The target was a histidine phosphatase superfamily protein from unclassified archaea.

Target sequence: MSEYKITRWDINDKIPKEGILLIRHGPREGGSFPTRTTPLSEEGRFATLNFGKQWDRHKPNCIVVSPVPRCSETGKLIKKGANWEISIYESNMLGNPGPFMVDLKLFEKTIKCPNHRDLRYYLRRHIEGYDVPGMLHRDLGSRRLLSDLTYFNDRGGLTLAISHDSIIAAILASDGNNAKPWPEPLCGATIRF

Starting binder: MSEEKEKMLQELKQERSEVLSELYKLAYIYKKKNKEAYEEVEKIITKADKMFLKKLREIMSQQ

The two are predicted to dock like this:
Amino acid sequence: MSEYKITRWDINDKIPKEGILLIRHGPREGGSFPTRTTPLSEEGRFATLNFGKQWDRHKPNCIVVSPVPRCSETGKLIKKGANWEISIYESNMLGNPGPFMVDLKLFEKTIKCPNHRDLRYYLRRHIEGYDVPGMLHRDLGSRRLLSDLTYFNDRGGLTLAISHDSIIAAILASDGNNAKPWPEPLCGATIRF
Amino acid sequence: MSEEKEKMLQELKQERSEVLSELYKLAYIYKKKNKEAYEEVEKIITKADKMFLKKLREIMSQQ
Repeated sequence: MSEYKITRWDINDKIPKEGILLIRHGPREGGSFPTRTTPLSEEGRFATLNFGKQWDRHKPNCIVVSPVPRCSETGKLIKKGANWEISIYESNMLGNPGPFMVDLKLFEKTIKCPNHRDLRYYLRRHIEGYDVPGMLHRDLGSRRLLSDLTYFNDRGGLTLAISHDSIIAAILASDGNNAKPWPEPLCGATIRF
Repeated sequence: MSEEKEKMLQELKQERSEVLSELYKLAYIYKKKNKEAYEEVEKIITKADKMFLKKLREIMSQQ
């Protein structure tokens, strides 16, 4: 029995009154695939700040971010734009390494194999519910993240969580949602308890 | 929120992370090797999560 209701959310949808709003970091510098150090683009910083400035409803009780710098900066920029005085926390379940990684060395070895199967291939297989070396099954890791997020929403109201597109896509898929396309910057999912 | 309460919460978060990380590693190991062990580890994870959530609520409910 699912204790959660997970719904896809994009930037044009209404800010929820309560639960978790789980979104991807702001727009980043270009490239085929980012590294852990790829920053927000300058345009992305402006867009993220403006997203906070236009936030005029349900103030979150706190923000929790992946410790990856672009996610951390996304949280700070939204808070600054909205002029909130709320705490920002970090969670390794939102990224670096996220809720699915249990053997990073094995996973990295797998994705480096020269067979035209790169990082995106394996993440897609994982989101579709297949086993990937070094990773928890999608459903178990999704429960891991959702349980962690409950920790940050123990006072009720709204919590804003900042993560990565592949992690959010896996969460959507775990509850039977269409995970494609993976979330755009500042888009993601709502989680209701 | 007092500095003491914030310190208690941070210590709880760290303890939870350490305990659950080991349990998820065991779940990963057993998933393809031993269905019964995997299911027991999942139950232990659920129980541990409930225990830590109860501790969190106790801390948050105190002055």

All structures and changes in binding described here were computed, and none was measured.

The first round tried L9H/L12R/Y24V in the binder's first helix. L9 and L12 had no lasting contact with the target, while Y24 lay against target L136, L140 and R144. The predicted verdict was greatly reduced binding, and the starting design remained the running best. No reliable bound arrangement emerged. Valine probably could not cover the surface that the tyrosine ring had, although the other substitutions may have contributed.

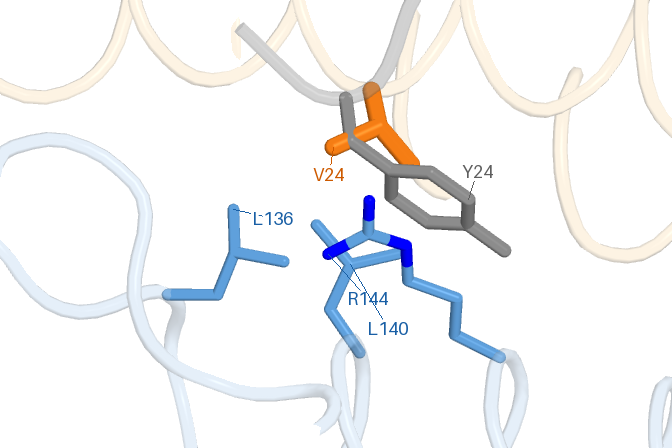
Binder Y24V beside target L136, L140 and R144, with the old side chain gray, the new one orange and target residues blue. Only one of the repeated predictions is pictured each time, with dashes for its possible hydrogen bonds; the text follows the consensus of the predictions, so the two can differ.

Round two paired K13V/Y24Q, replacing the same tyrosine and a lysine that grazed target Y151 and F152. This was judged a large loss for modelled binding and was dropped. The binder could not be placed with confidence. Glutamine is polar and flexible, presumably a poor stand-in for a ring resting on leucines.

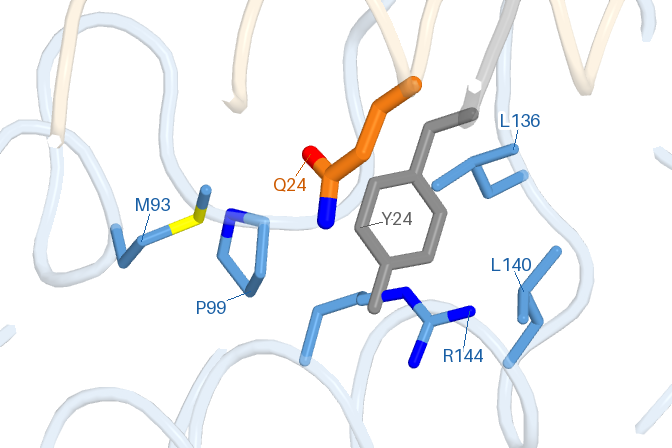
Binder Y24Q among target M93, P99, L136, L140 and R144.

In round three, K31R/L53F changed a lysine lying against target H137 and a second-helix leucine with no steady partner. So edited, the binder was expected to bind more strongly, and it became the running best. R31 kept the H137 contact and added a salt bridge to target D131, while F53 settled against target S147, T150 and Y151. Either arginine's broad charged group or the new aromatic surface could explain the gain.

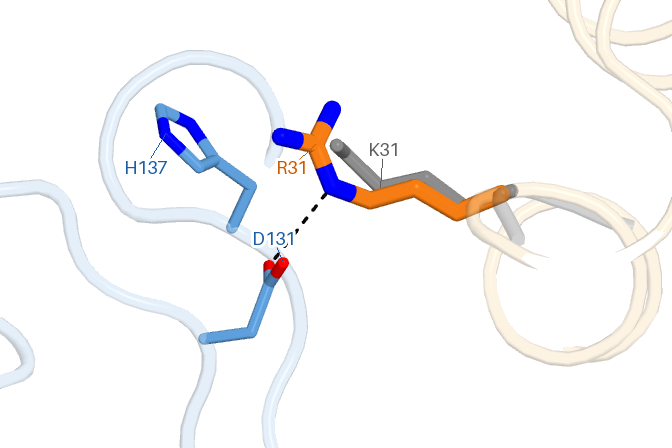
Binder K31R with target D131 and H137.

Round four introduced E6R/A27L/L56V. E6 had brushed target Y89, A27 had brushed L140, and L56 had rested on Y151 and D154. The variant was predicted to be less able to bind and was set aside. L27 packed against target L140, but V56 reached only Y151, and binder R31 lost its packing on target D131 and H137. The shorter side chain at 56 and the disturbance around R31 may have outweighed the contacts gained.

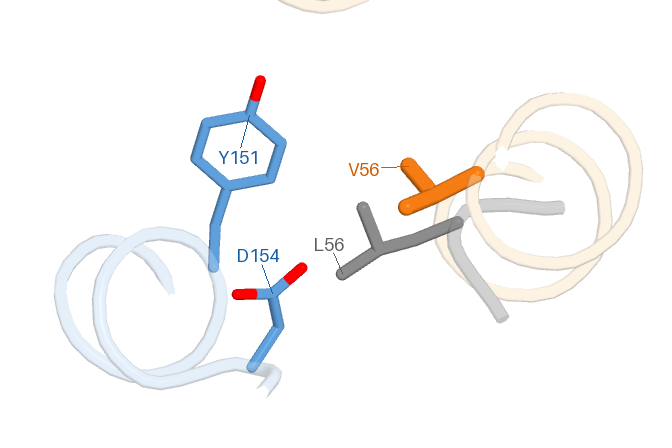
Binder L56V with target Y151 and D154.

Round five tested Q10V/R16Y. Q10 had skimmed target Y89, while R16 had hydrogen-bonded to target S147, paired with D148 and leaned on Y151. The computed verdict was improved binding, and both substitutions were carried forward. Yet Y16 held no steady contact, and V10 only grazed target Y151. The benefit may have been indirect: binder K13 took over the D148 salt bridge, T46 hydrogen-bonded to target R143, and F52 packed against target Y151.

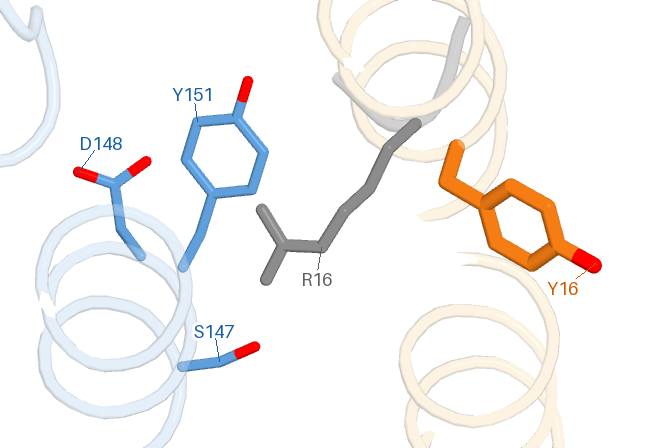
Binder R16Y with target S147, D148 and Y151.

In round six, S17G/D49N altered a serine with no regular partner and an aspartate hydrogen-bonded to target S147. The prediction amounted to a loss for binding, so the running best stood. N49 kept that hydrogen bond, but binder Y38 parted from target L140, and T46 from target R143. Glycine tends to destabilize helices, which may have loosened the fit.

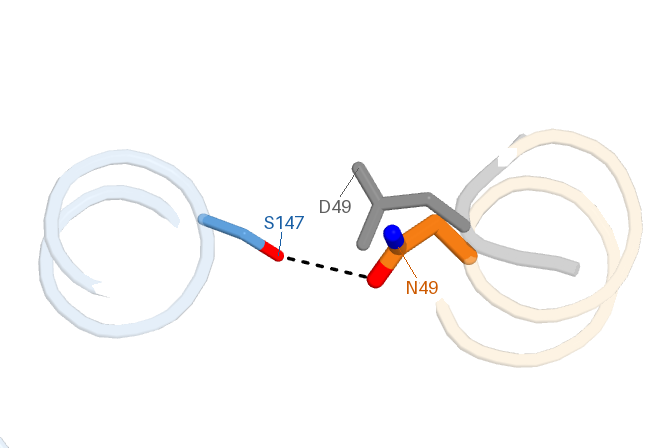
Binder D49N beside target S147.

Round seven brought L9I/K25H/F52Y. Binder L9 had touched target Y151 lightly, F52 had packed against it, and K25 had rested on target V102. With these substitutions the binder was expected to bind far less strongly, and they were discarded. I9 and Y52 both lay against Y151, but H25 scarcely reached V102. Binder R31 also lost packing on target D131, and R57 its salt bridge to target D154. These scattered losses did not clearly explain so large a decline.

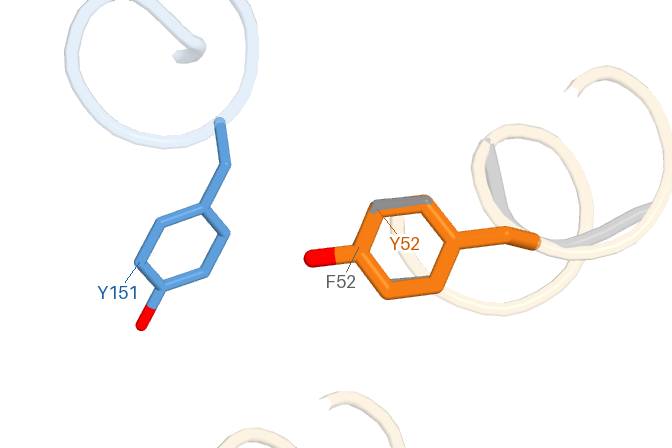
Binder F52Y beside target Y151.

Round eight combined S21D/Y38F/E42R. S21 had grazed target R144, Y38 had leaned on target L140, and E42 had formed a salt bridge with target R143. The variant was predicted to be about as able to bind as the running best, which stayed. D21 gained a salt bridge to R144, whereas R42 found no partner and F38 only brushed L140. The new charge pair may have offset the losses.

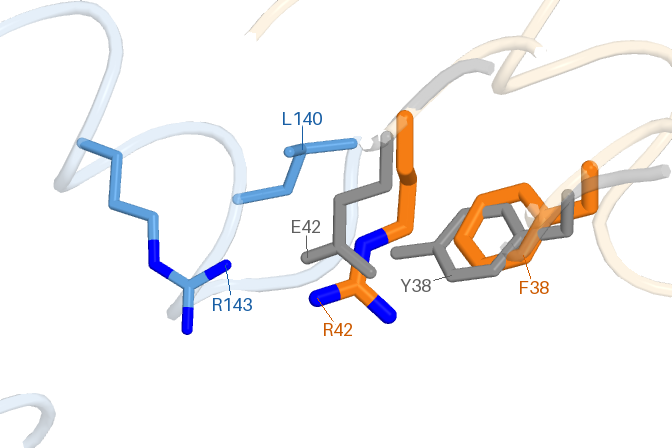
Binder E42R and Y38F with target L140 and R143.

In round nine, Y24I/K32Y replaced the ring on target L136, L140 and R144, along with a lysine lying against target D131. The modelled verdict was sharply reduced binding, and neither substitution was kept. No dependable complex was found. Isoleucine is hydrophobic but branched near the backbone, suggesting that binder position 24 needed a ring's shape as well as nonpolar character, though K32Y could share the blame.

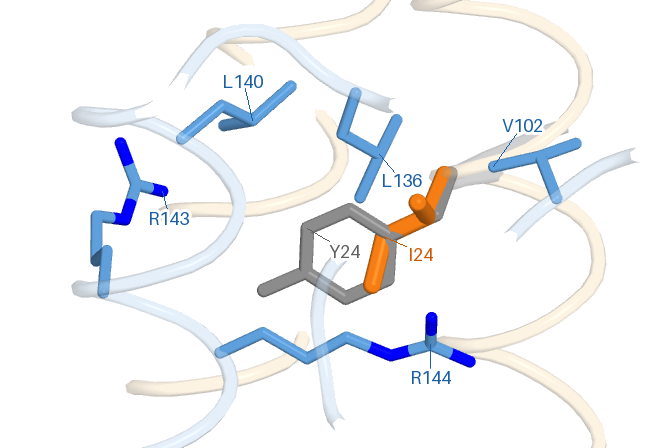
Binder Y24I, overlaid on the earlier design's pose, with target V102, L136, L140, R143 and R144.

Round ten, Y38E/F52I, exchanged rings that had rested on target L140 and Y151, respectively. It was read as a loss for predicted binding and was not retained. Neither new side chain made a lasting contact, and binder L56 slipped from target D154. New contacts from binder E6 and V10 to target Y89, and from E42 to target L140, apparently did not replace the aromatic packing.

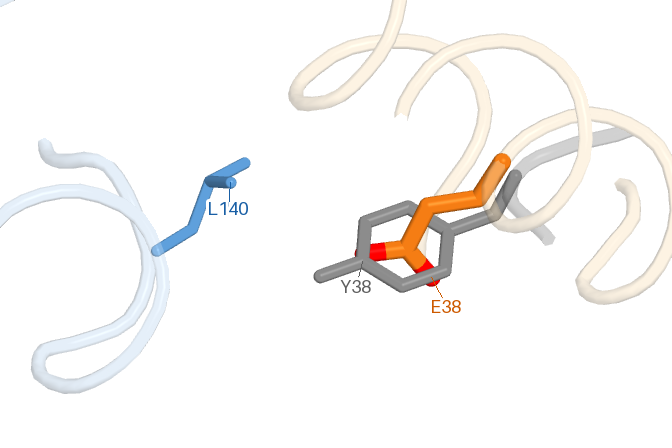
Binder Y38E beside target L140.

Round eleven tried K13N/Y24R/R57K. K13 had paired with target D148 and lain along Y151 and F152, Y24 had covered its usual patch, and R57 had paired with target D154. Changed in this way, the binder was expected to bind much more weakly, and the running best stood. Its position on the target was uncertain. Plausibly, asparagine forfeited the D148 charge pair, while R24 brought a positive charge up to the target's leucines and R144.

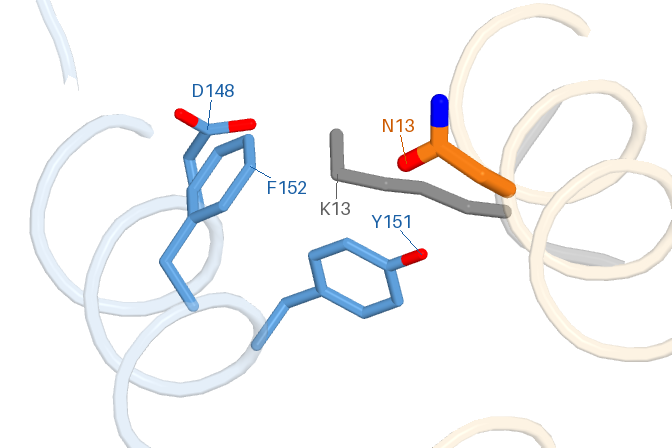
Binder K13N, overlaid on the earlier design's pose, with target D148, Y151 and F152.

Round twelve made S21D/Y24F/R31E. S21 had skimmed target R144 at the edge of the patch under binder Y24, and R31 had engaged target D131 and H137. The variant was computed to be far less able to bind and was rejected. D21 again paired with R144, and F24 preserved the tyrosine's packing, but E31 lost the salt bridge and hardly met H137. Repulsion from D131 was a likely cause, although a cost from removing the tyrosine hydroxyl could not be excluded.

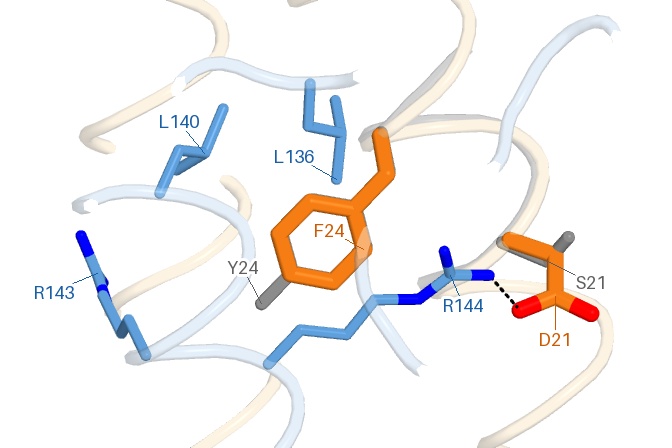
Binder Y24F and S21D with target L136, L140, R143 and R144.

In round thirteen, L9K/R31A/L56K changed the same arginine, together with L9, which had grazed target Y151, and L56, which had rested on target Y151 and D154. The predicted verdict was much reduced binding, so nothing was carried forward. No convincing binding mode appeared. Alanine could not supply a salt bridge, and charged lysines probably suited the surroundings of Y151 less well than leucines.

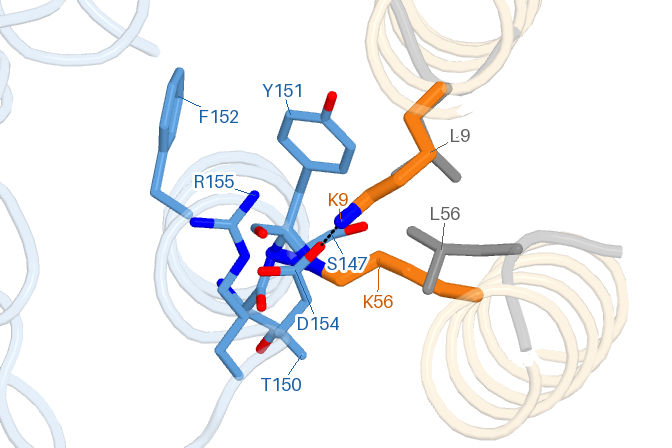
Binder L56K and L9K near target T150, Y151, F152, D154 and R155.

Round fourteen tested S21N/I45T/T46S. S21 had lightly touched target R144, I45 had brushed target R143, and T46 had hydrogen-bonded to R143. The set counted as a loss for modelled binding and was dropped. N21 gained a hydrogen bond to R144, but neither T45 nor S46 held the target, and binder Y38 left target L140. Smaller side chains may have weakened the second helix's support of this region.

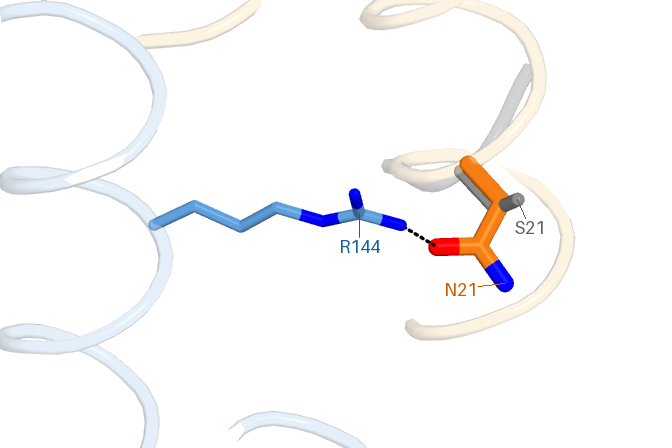
Binder S21N beside target R144.

Round fifteen applied K13F/Y16R/L56F. K13 had contacted target D148, Y151 and F152, Y16 had lacked a steady partner, and L56 had lain against target Y151 and D154. Thus modified, the binder was expected to bind more strongly, and it became the running best. The restored R16 reclaimed the D148 salt bridge and hydrogen-bonded to Y151, F13 packed against Y151, and F56 kept the leucine's partners. Binder D49 and the F53 backbone also hydrogen-bonded to Y151. The substitutions may have cooperated, with R16 satisfying the aspartate while the new rings enclosed the target tyrosine.

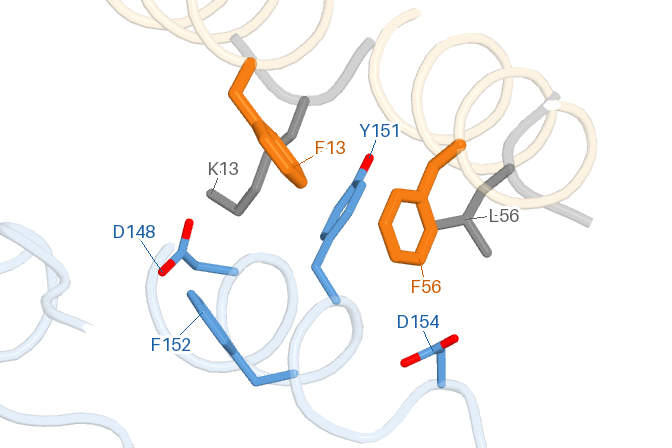
Binder L56F and K13F with target D148, Y151, F152 and D154.

In round sixteen, Y24N/Y38A replaced tyrosines that had both rested on target L140, with Y24 also covering L136 and R144. The variant was predicted to be much less able to bind and was not adopted. No trustworthy placement resulted. Removing both rings probably left this nonpolar surface without a complementary partner.

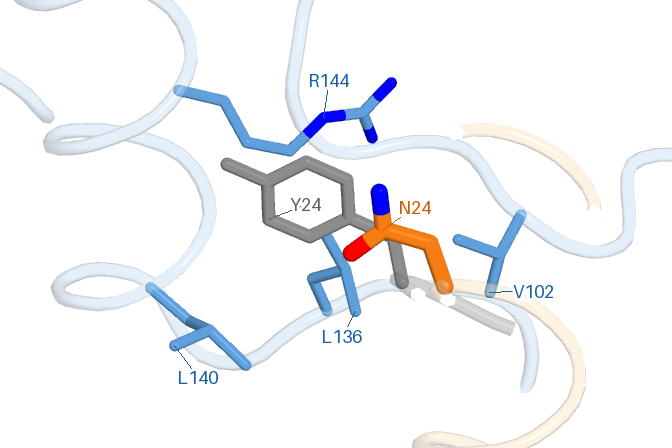
Binder Y24N with target V102, L136, L140 and R144.

The best design overall came from round fifteen. It carried Q10V/K13F/K31R/L53F/L56F relative to the start, had a confidently modelled interface, and was predicted to bind far better.

Final binder: MSEEKEKMLVELFQERSEVLSELYKLAYIYRKKNKEAYEEVEKIITKADKMFFKKFREIMSQQ

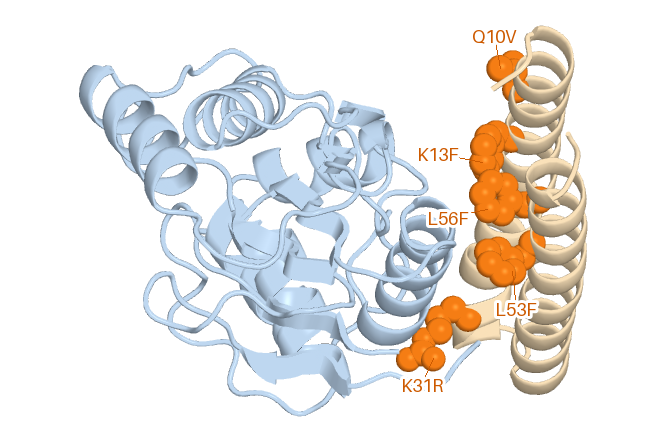
The whole final complex, with the target pale blue, the binder pale orange and side chains that differ from the start as orange spheres.

The predictions favored aromatic packing flanked by complementary charges, although no substitution was tested alone. Binder Y24 covered target L136, L140 and R144, supported by Y38 on L140 and by Y28 on target V102, G134 and M135. Every variant lacking Y24 fared far worse. Around target Y151, the favored arrangement was phenylalanine at binder positions 13, 53 and 56, with hydrogen bonds from R16 and D49.

The target's acidic residues were best met by basic ones: binder R31 and K32 for D131, and R16, or alternatively K13, for D148. Binder E42 likewise complemented target R143. The predictions argued against replacing Y24, making binder position 31 or 38 small or acidic, putting valine or lysine at 56, and trading established packing for an isolated polar contact.